Our target is a sterol carrier protein domain-containing protein from Fictibacillus, possibly a single domain of it: MARIVDVEGFLKQYPFKAIESPISISVTDEKAEWNNRTYSISQNEIVSKPASEKGMLSMDVQTLTAVLLGSQKPAFLHECGRISGKKEDVLQFEQCITKLPAAFIDFF

Our starting antibody Fv, with VH and VL each numbered sequentially: VH: EVQLVESGGGLVQPGGSLKLSCAASGFTFSDNAVHWVRQASGKGLEWVGRILSWRLGYATAYAASMRGRLTISRDDSKNTAFLQMNSLKSDDTAMYYCVISLGWSKRQWGQGTLVTVSS VL: DIVMTQSPLSLSVTPGEPASISCRSSQSLLLDEEYNFLEWYLQKPGQSPQPLIYLASNRASGVPDRFSGSGSGTDFTLKIIRVEAEDAGTYYCMQSWQLPFTFGQGTRLEIK

Predicted structure:
Amino acid sequence: MARIVDVEGFLKQYPFKAIESPISISVTDEKAEWNNRTYSISQNEIVSKPASEKGMLSMDVQTLTAVLLGSQKPAFLHECGRISGKKEDVLQFEQCITKLPAAFIDFF
Amino acid sequence: EVQLVESGGGLVQPGGSLKLSCAASGFTFSDNAVHWVRQASGKGLEWVGRILSWRLGYATAYAASMRGRLTISRDDSKNTAFLQMNSLKSDDTAMYYCVISLGWSKRQWGQGTLVTVSS
Amino acid sequence: DIVMTQSPLSLSVTPGEPASISCRSSQSLLLDEEYNFLEWYLQKPGQSPQPLIYLASNRASGVPDRFSGSGSGTDFTLKIIRVEAEDAGTYYCMQSWQLPFTFGQGTRLEIK
């Protein structure tokens, strides 16, 4: 199973679709403490903030991996309770997700 | 300068096992995915499997025809990837190449190591 | 699996003349209207495949400028402006959009 070990590094390389307003995501990771942060995602910038600054959305690193690698849609994960946040914010996040080619993750 | 050298090929009987190595130099090996591709004599190229970098937890994937018979691993401290093959069949006879991803769609191939599965 | 179809499967070219090889994928290989995850390789007799083109149109290091790649989405072309004797071999396209990575059948280029 793929698992993002460096969330900030991965987000900085991820080719998000057009982002009309910043999206903030609080990530939890039981194994890699450096991933326990809130990430603000805008068109040209990823800003890492302390976990105490709660984001619009909250999810664990496994859920974030499934979304970014295209295994599961954010809306589905929200219905299952794996993503916390307002439905409109989840849909905004989903619109920014692109399909990653397999070759993208070969070198990031 | 980037170099890849495969080794460990040879003659093995059906049902046998073989472990191939891919030794890399001239770049930061730990950042790169490693793929294995094979080519039977006079035939086309077939992707066999790959292992991702440490950044994605060394996640592996395998071709359906090989699932359950292969293990791909790596030792980043030795700049080496491995292909363990078990339960070999005669139609596994091929040249086996390691292929390192150096970027999006950029790849470096080794020279290959020949595996012959015959009674 | 994405099926890669090359044509022609064999091509005989007089030195100095152009050559063109087509590759079609069963699914789009395009990311962000910009990047096509298609590669071209040349396998000379007795050698491993060597990279020619990455991301559909970029020449790999050391590849002469008589080689060019073009196309987008599902239809791709490799062109050689003036074929030389050293260009003989089998040309493969490969998609790296999804696993398993898949190759075209190969196009054998003969010089004559």

However plausible they look, the structures and binding effects here are all computed rather than measured.

We begin with VH R55G and VL L31W/D32Y. VH R55 has a backbone hydrogen bond to the target's V5, a salt bridge to D6 and contact with F108. VL L31 rests on the target's P101, while VL D32 has no steady partner. This variant is predicted to perform about on par with the start, which we keep. Glycine retains only the backbone bond. The tryptophan covers the target's P15, P101 and F104 and bonds to K99's backbone, while the tyrosine packs and hydrogen-bonds at P15. Gains and losses may simply cancel.

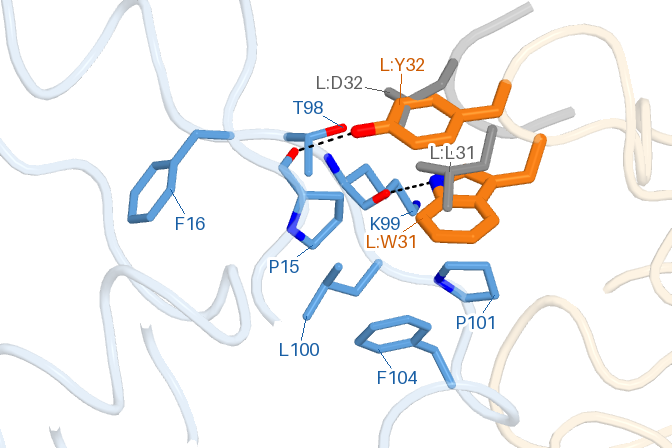
VL L31W/D32Y near the target's P15, K99, P101 and F104, with old side chains gray, new ones orange and target residues blue. In every panel, a dashed line is a polar contact in that particular model; the discussion ignores those that don't recur across predictions.

Next comes VH L52N/R107S with VL S96D. VH L52 lies against the target's I105, VH R107 forms a salt bridge with D106, and VL S96 bonds backbone to backbone with A103. Together, the changes greatly weaken predicted binding. No reliable pose emerges. Losing a hydrophobic contact, losing a charge pair or crowding in an acid could each be responsible.

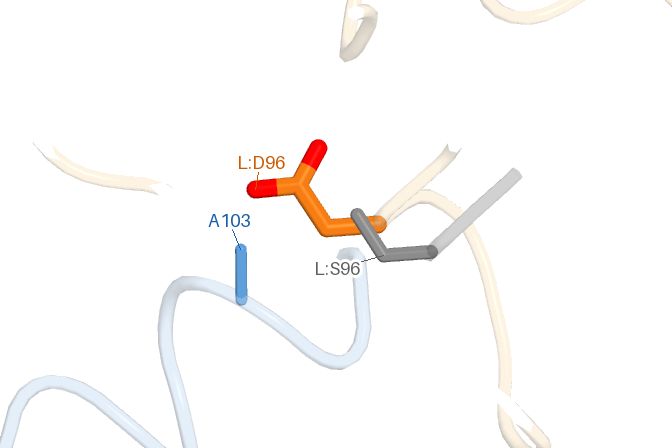
VL S96D beside the target's A103.

Now take VL W97F, in CDR-L3. The tryptophan packs against the target's K99 and P101 and has a backbone bond to A102. The prediction places this variant below the best design so far. Phenylalanine keeps P101 and the bond but misses K99, so the larger ring probably provides useful reach.

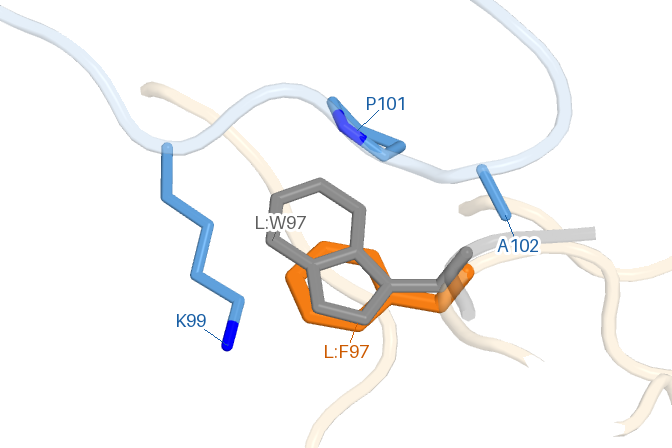
VL W97F with the target's K99, P101 and A102.

The next step is VL S96Y alone, at the serine whose backbone pairs with the target's A103. With this change, the binder is expected to grip the target far worse. It has no dependable pose. Although the original bond uses the backbone, the side chain evidently matters: a tyrosine may not fit where the chains approach so closely.

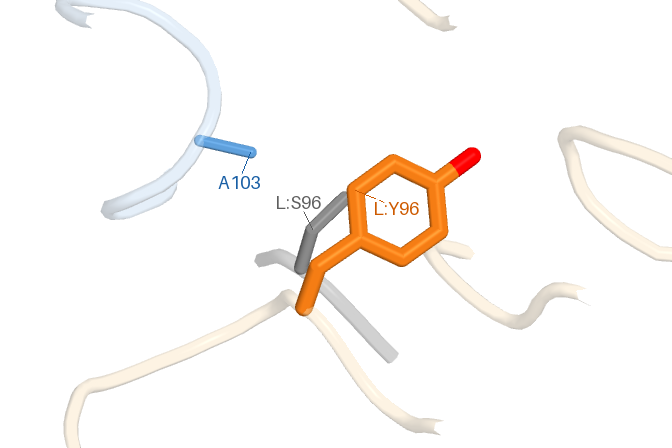
VL S96Y beside the target's A103.

Consider VH R107D with VL F37L/S96L. The arginine pairs with the target's D106, the phenylalanine covers P101 and A103, and the serine bonds to A103. Introduced together, these changes produce a large predicted loss in binding. The docking is too uncertain to read. An aspartate facing the target's D106 should repel it, but VL 96 has also grown, so we cannot single out a cause.

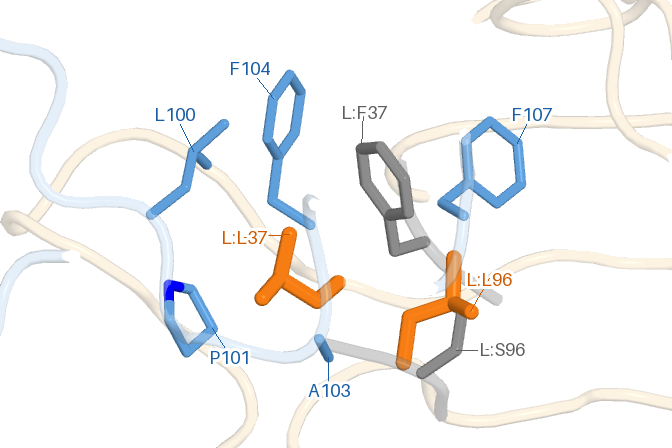
VL S96L/F37L near the target's P101, A103 and F104.

We stay in the light chain for VL F37V/S96V/L99F. Originally, VL F37 touches the target's P101 and A103, VL S96 bonds to A103, and VL L99 sits on A102. The computed call is a large loss. Again no pose can be trusted. The target's alanines probably require a close fit, which shrinking one side chain and enlarging two could spoil.

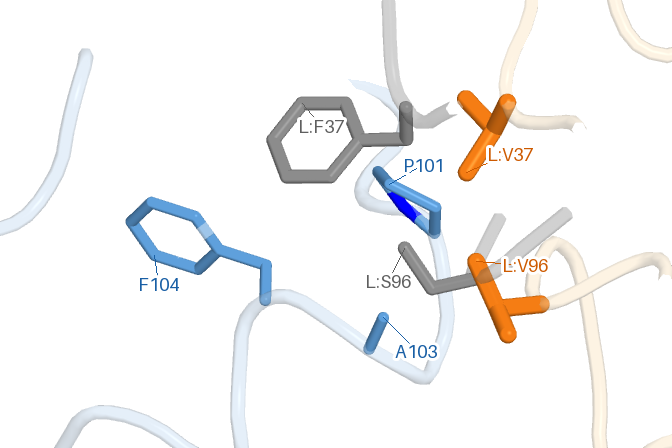
VL S96V/F37V near the target's P101, A103 and F104.

Now for VH S101P/W104P with VL L31F. In CDR-H3, the serine hydrogen-bonds to the target's D106 and the tryptophan packs on F104; the VL leucine touches P101. This variant is predicted to perform better than the best design so far, and we carry it forward. VH P101 lies against the target's D106 and F107, VH P104 grazes F107, and VL F31 spans P15 and P101. The prolines may stiffen their loop, and aromatic rings stack well on prolines like the target's, but the credit belongs to the set.

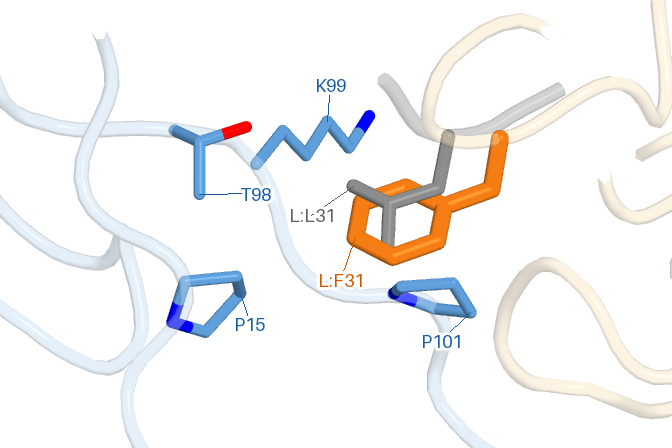
VL L31F with the target's P15, T98, K99 and P101.

On that design we try VH G103K, where the glycine only brushes the target's F107. The change improves predicted binding, so it stays. Lysine makes hardly any contact either, but neighbouring VH P104 now settles against F107. The benefit may be indirect, coming through the shape of the loop.

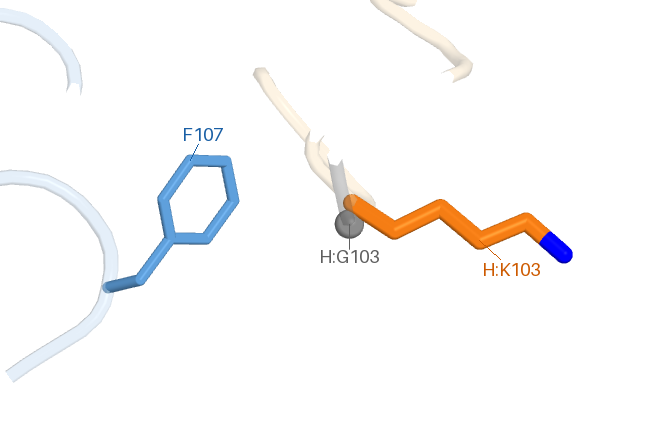
VH G103K near the target's F107.

Next is VH L56N/P101N with VL F101L. VH L56 nestles among the target's I4, F10 and F108, with a backbone bond to R3. VH P101 contacts D106 and F107, and VL F101 covers A102 and A103. Prediction puts this variant far below the best design so far. VH N101 keeps its partners, but VH N56 and VL L101 merely skim the surface, and VH A59 leaves the target's A2. A new hydrogen bond from VL Q98 to the target's K99 does not compensate. Lost hydrophobic packing is the likely cost.

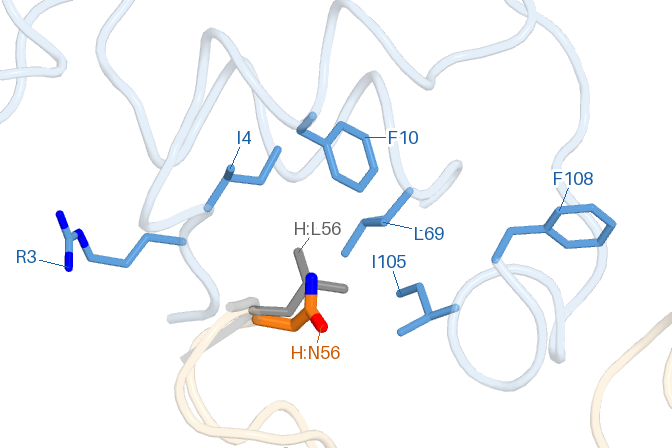
VH L56N among the target's R3, I4, F10, I105 and F108.

We turn to VH W54I, in CDR-H2, where tryptophan lies against the target's V5. With isoleucine, the binder is expected to hold the target less well. It scarcely reaches V5, although VH R55 gains a hydrogen bond to the backbone of the target's F108. Being hydrophobic seems insufficient here without the ring's breadth.

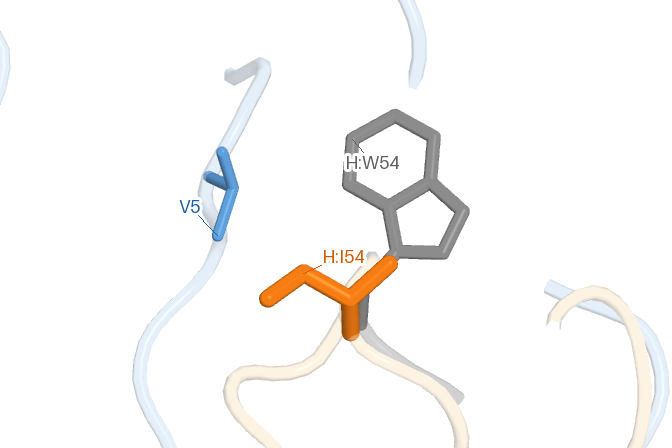
VH W54I beside the target's V5.

Next door is VH R55V. In the current design, the arginine bonds to the target's V5 through its backbone and leans on F108. The change produces a large loss in modelled binding. Valine still touches F108, but the backbone bond is gone. Glycine kept that bond earlier, albeit alongside other changes, so valine's branching near the backbone may distort the loop.

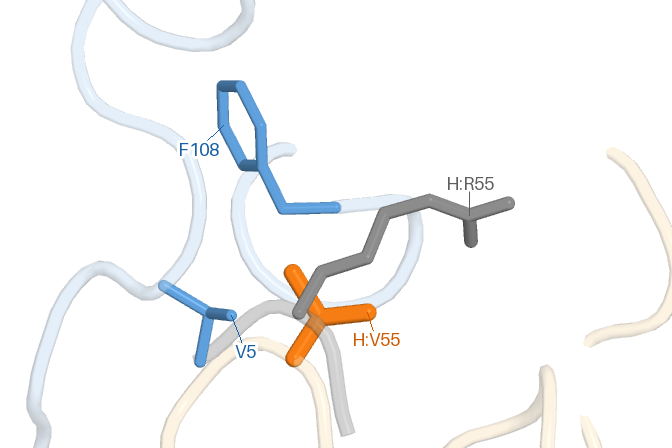
VH R55V with the target's V5 and F108.

Then we have VH G57A, at a glycine that shares a backbone hydrogen bond with the target's R3. The predicted call is a gain, and we keep it. Alanine packs against R3 instead, while VH L56 gives up its own bond to R3 and its contact with F108. The contacts alone do not explain the gain; perhaps alanine steadies the loop.

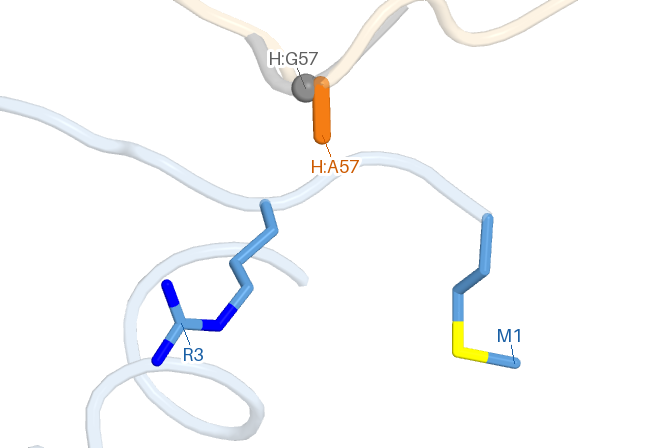
VH G57A with the target's M1 and R3.

Back in CDR-H3, we try VH L102F, where leucine just grazes the target's F107. This variant is predicted to perform much like the best design so far, and we leave it aside. The ring makes equally little contact. VH K103 replaces VH P104 against the target's F107, and VL F31 slips off T98. Extra bulk seems to find nothing to fill.

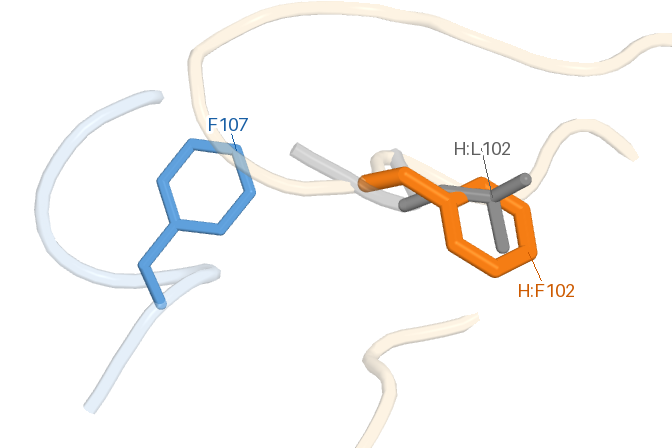
VH L102F near the target's F107.

Now VH L56G, at the leucine that packs against the target's I4 and F10. This sharply weakens predicted binding. Glycine only brushes the target's A2 and F108, and the bond from VL Q98 to the target's K99 reappears without rescuing it. As a single change, this is good evidence that the leucine serves as a hydrophobic anchor.

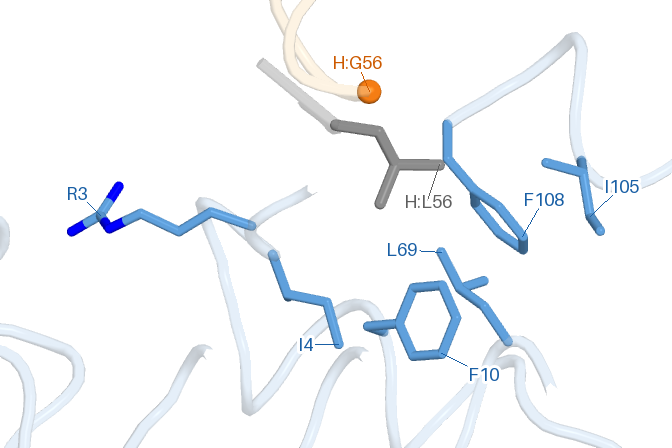
VH L56G among the target's I4, F10, L69, I105 and F108.

Take VH R55L/L56F with VL F37L. The arginine engages the target's V5 and F108, the leucine I4 and F10, and the phenylalanine P101 and A103. The computation places this variant far below the best design so far. No convincing pose forms. Every replacement is hydrophobic, so shape may matter as much as greasiness, though we cannot tell which change hurts.

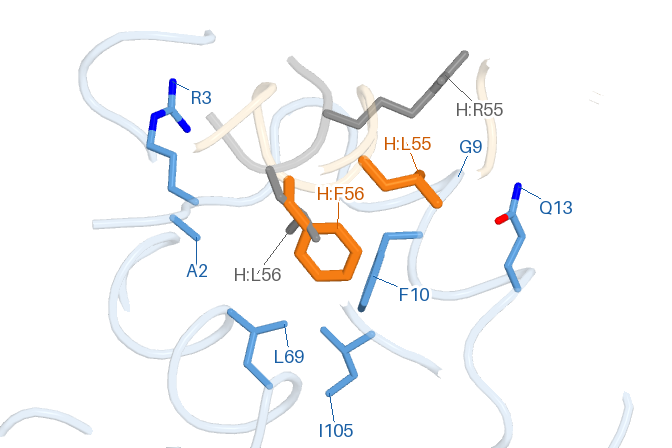
VH R55L/L56F near the target's A2, R3, F10, L69 and I105.

Our next change is VH A59T, where alanine sits against the target's A2. With threonine, the predicted grip is weaker. The A2 contact survives, but VH A57 comes away from the target's R3. The larger, branched side chain may nudge the target's N-terminus aside.

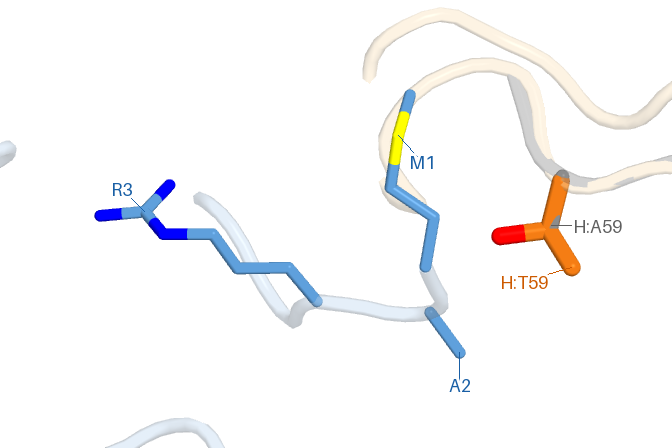
VH A59T with the target's M1, A2 and R3.

Consider VH P104S, at the proline resting on the target's F107. It produces essentially no net change in predicted binding, so proline stays. Serine finds no steady partner, and VL F31 loses the target's T98. Neither contact appears essential.

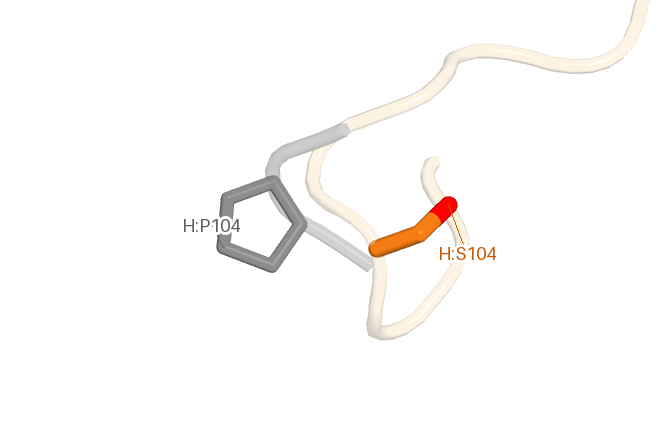
VH P104S, with the old binder laid onto the new pose and no target residue close enough to draw.

The best design overall carries VH G57A/S101P/G103K/W104P and VL L31F. It is predicted to bind far better than the start, with a confidently modelled interface: VH: EVQLVESGGGLVQPGGSLKLSCAASGFTFSDNAVHWVRQASGKGLEWVGRILSWRLAYATAYAASMRGRLTISRDDSKNTAFLQMNSLKSDDTAMYYCVIPLKPSKRQWGQGTLVTVSS VL: DIVMTQSPLSLSVTPGEPASISCRSSQSLLFDEEYNFLEWYLQKPGQSPQPLIYLASNRASGVPDRFSGSGSGTDFTLKIIRVEAEDAGTYYCMQSWQLPFTFGQGTRLEIK

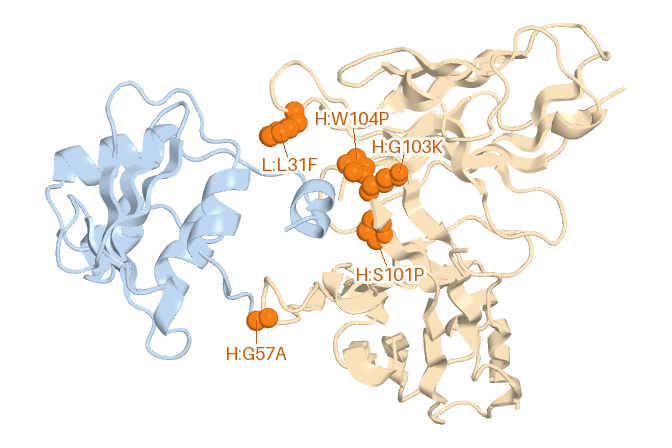
The final complex, with the target pale blue, the binder pale orange and side chains that differ from the start as orange spheres.

So what does this target want? The predictions favor a binder that holds both ends of its chain. At the N-terminal end, they favor leucine at VH 56 against the target's I4 and F10, a broad ring at VH 54 over V5, and a backbone bond from VH 55 to V5. Alanine suits both VH 57 and VH 59, beside the target's R3 and A2.

At the C-terminal end, the favored design surrounds the target's P101 with aromatics at VL 31, 37 and 97, with tryptophan preferred over phenylalanine at 97. It keeps a small serine at VL 96, backbone bonds to the target's A102 and A103, and hydrophobic cover from VL L99 and F101. VH H35 and R107 give the target's D106 a hydrogen bond and a salt bridge, while VH L52 covers I105, though none was tested alone. Near the target's F107, lysine beats glycine at VH 103, proline at VH 101 is part of a favorable set, and VH 102 and 104 tolerate the swaps tried.

The predictions argue against bulk at VL 96, stripping away the VH 56 side chain, and branched replacements at VH 54, 55 or 59. On chemical grounds, an acid facing the target's D106 is also best avoided.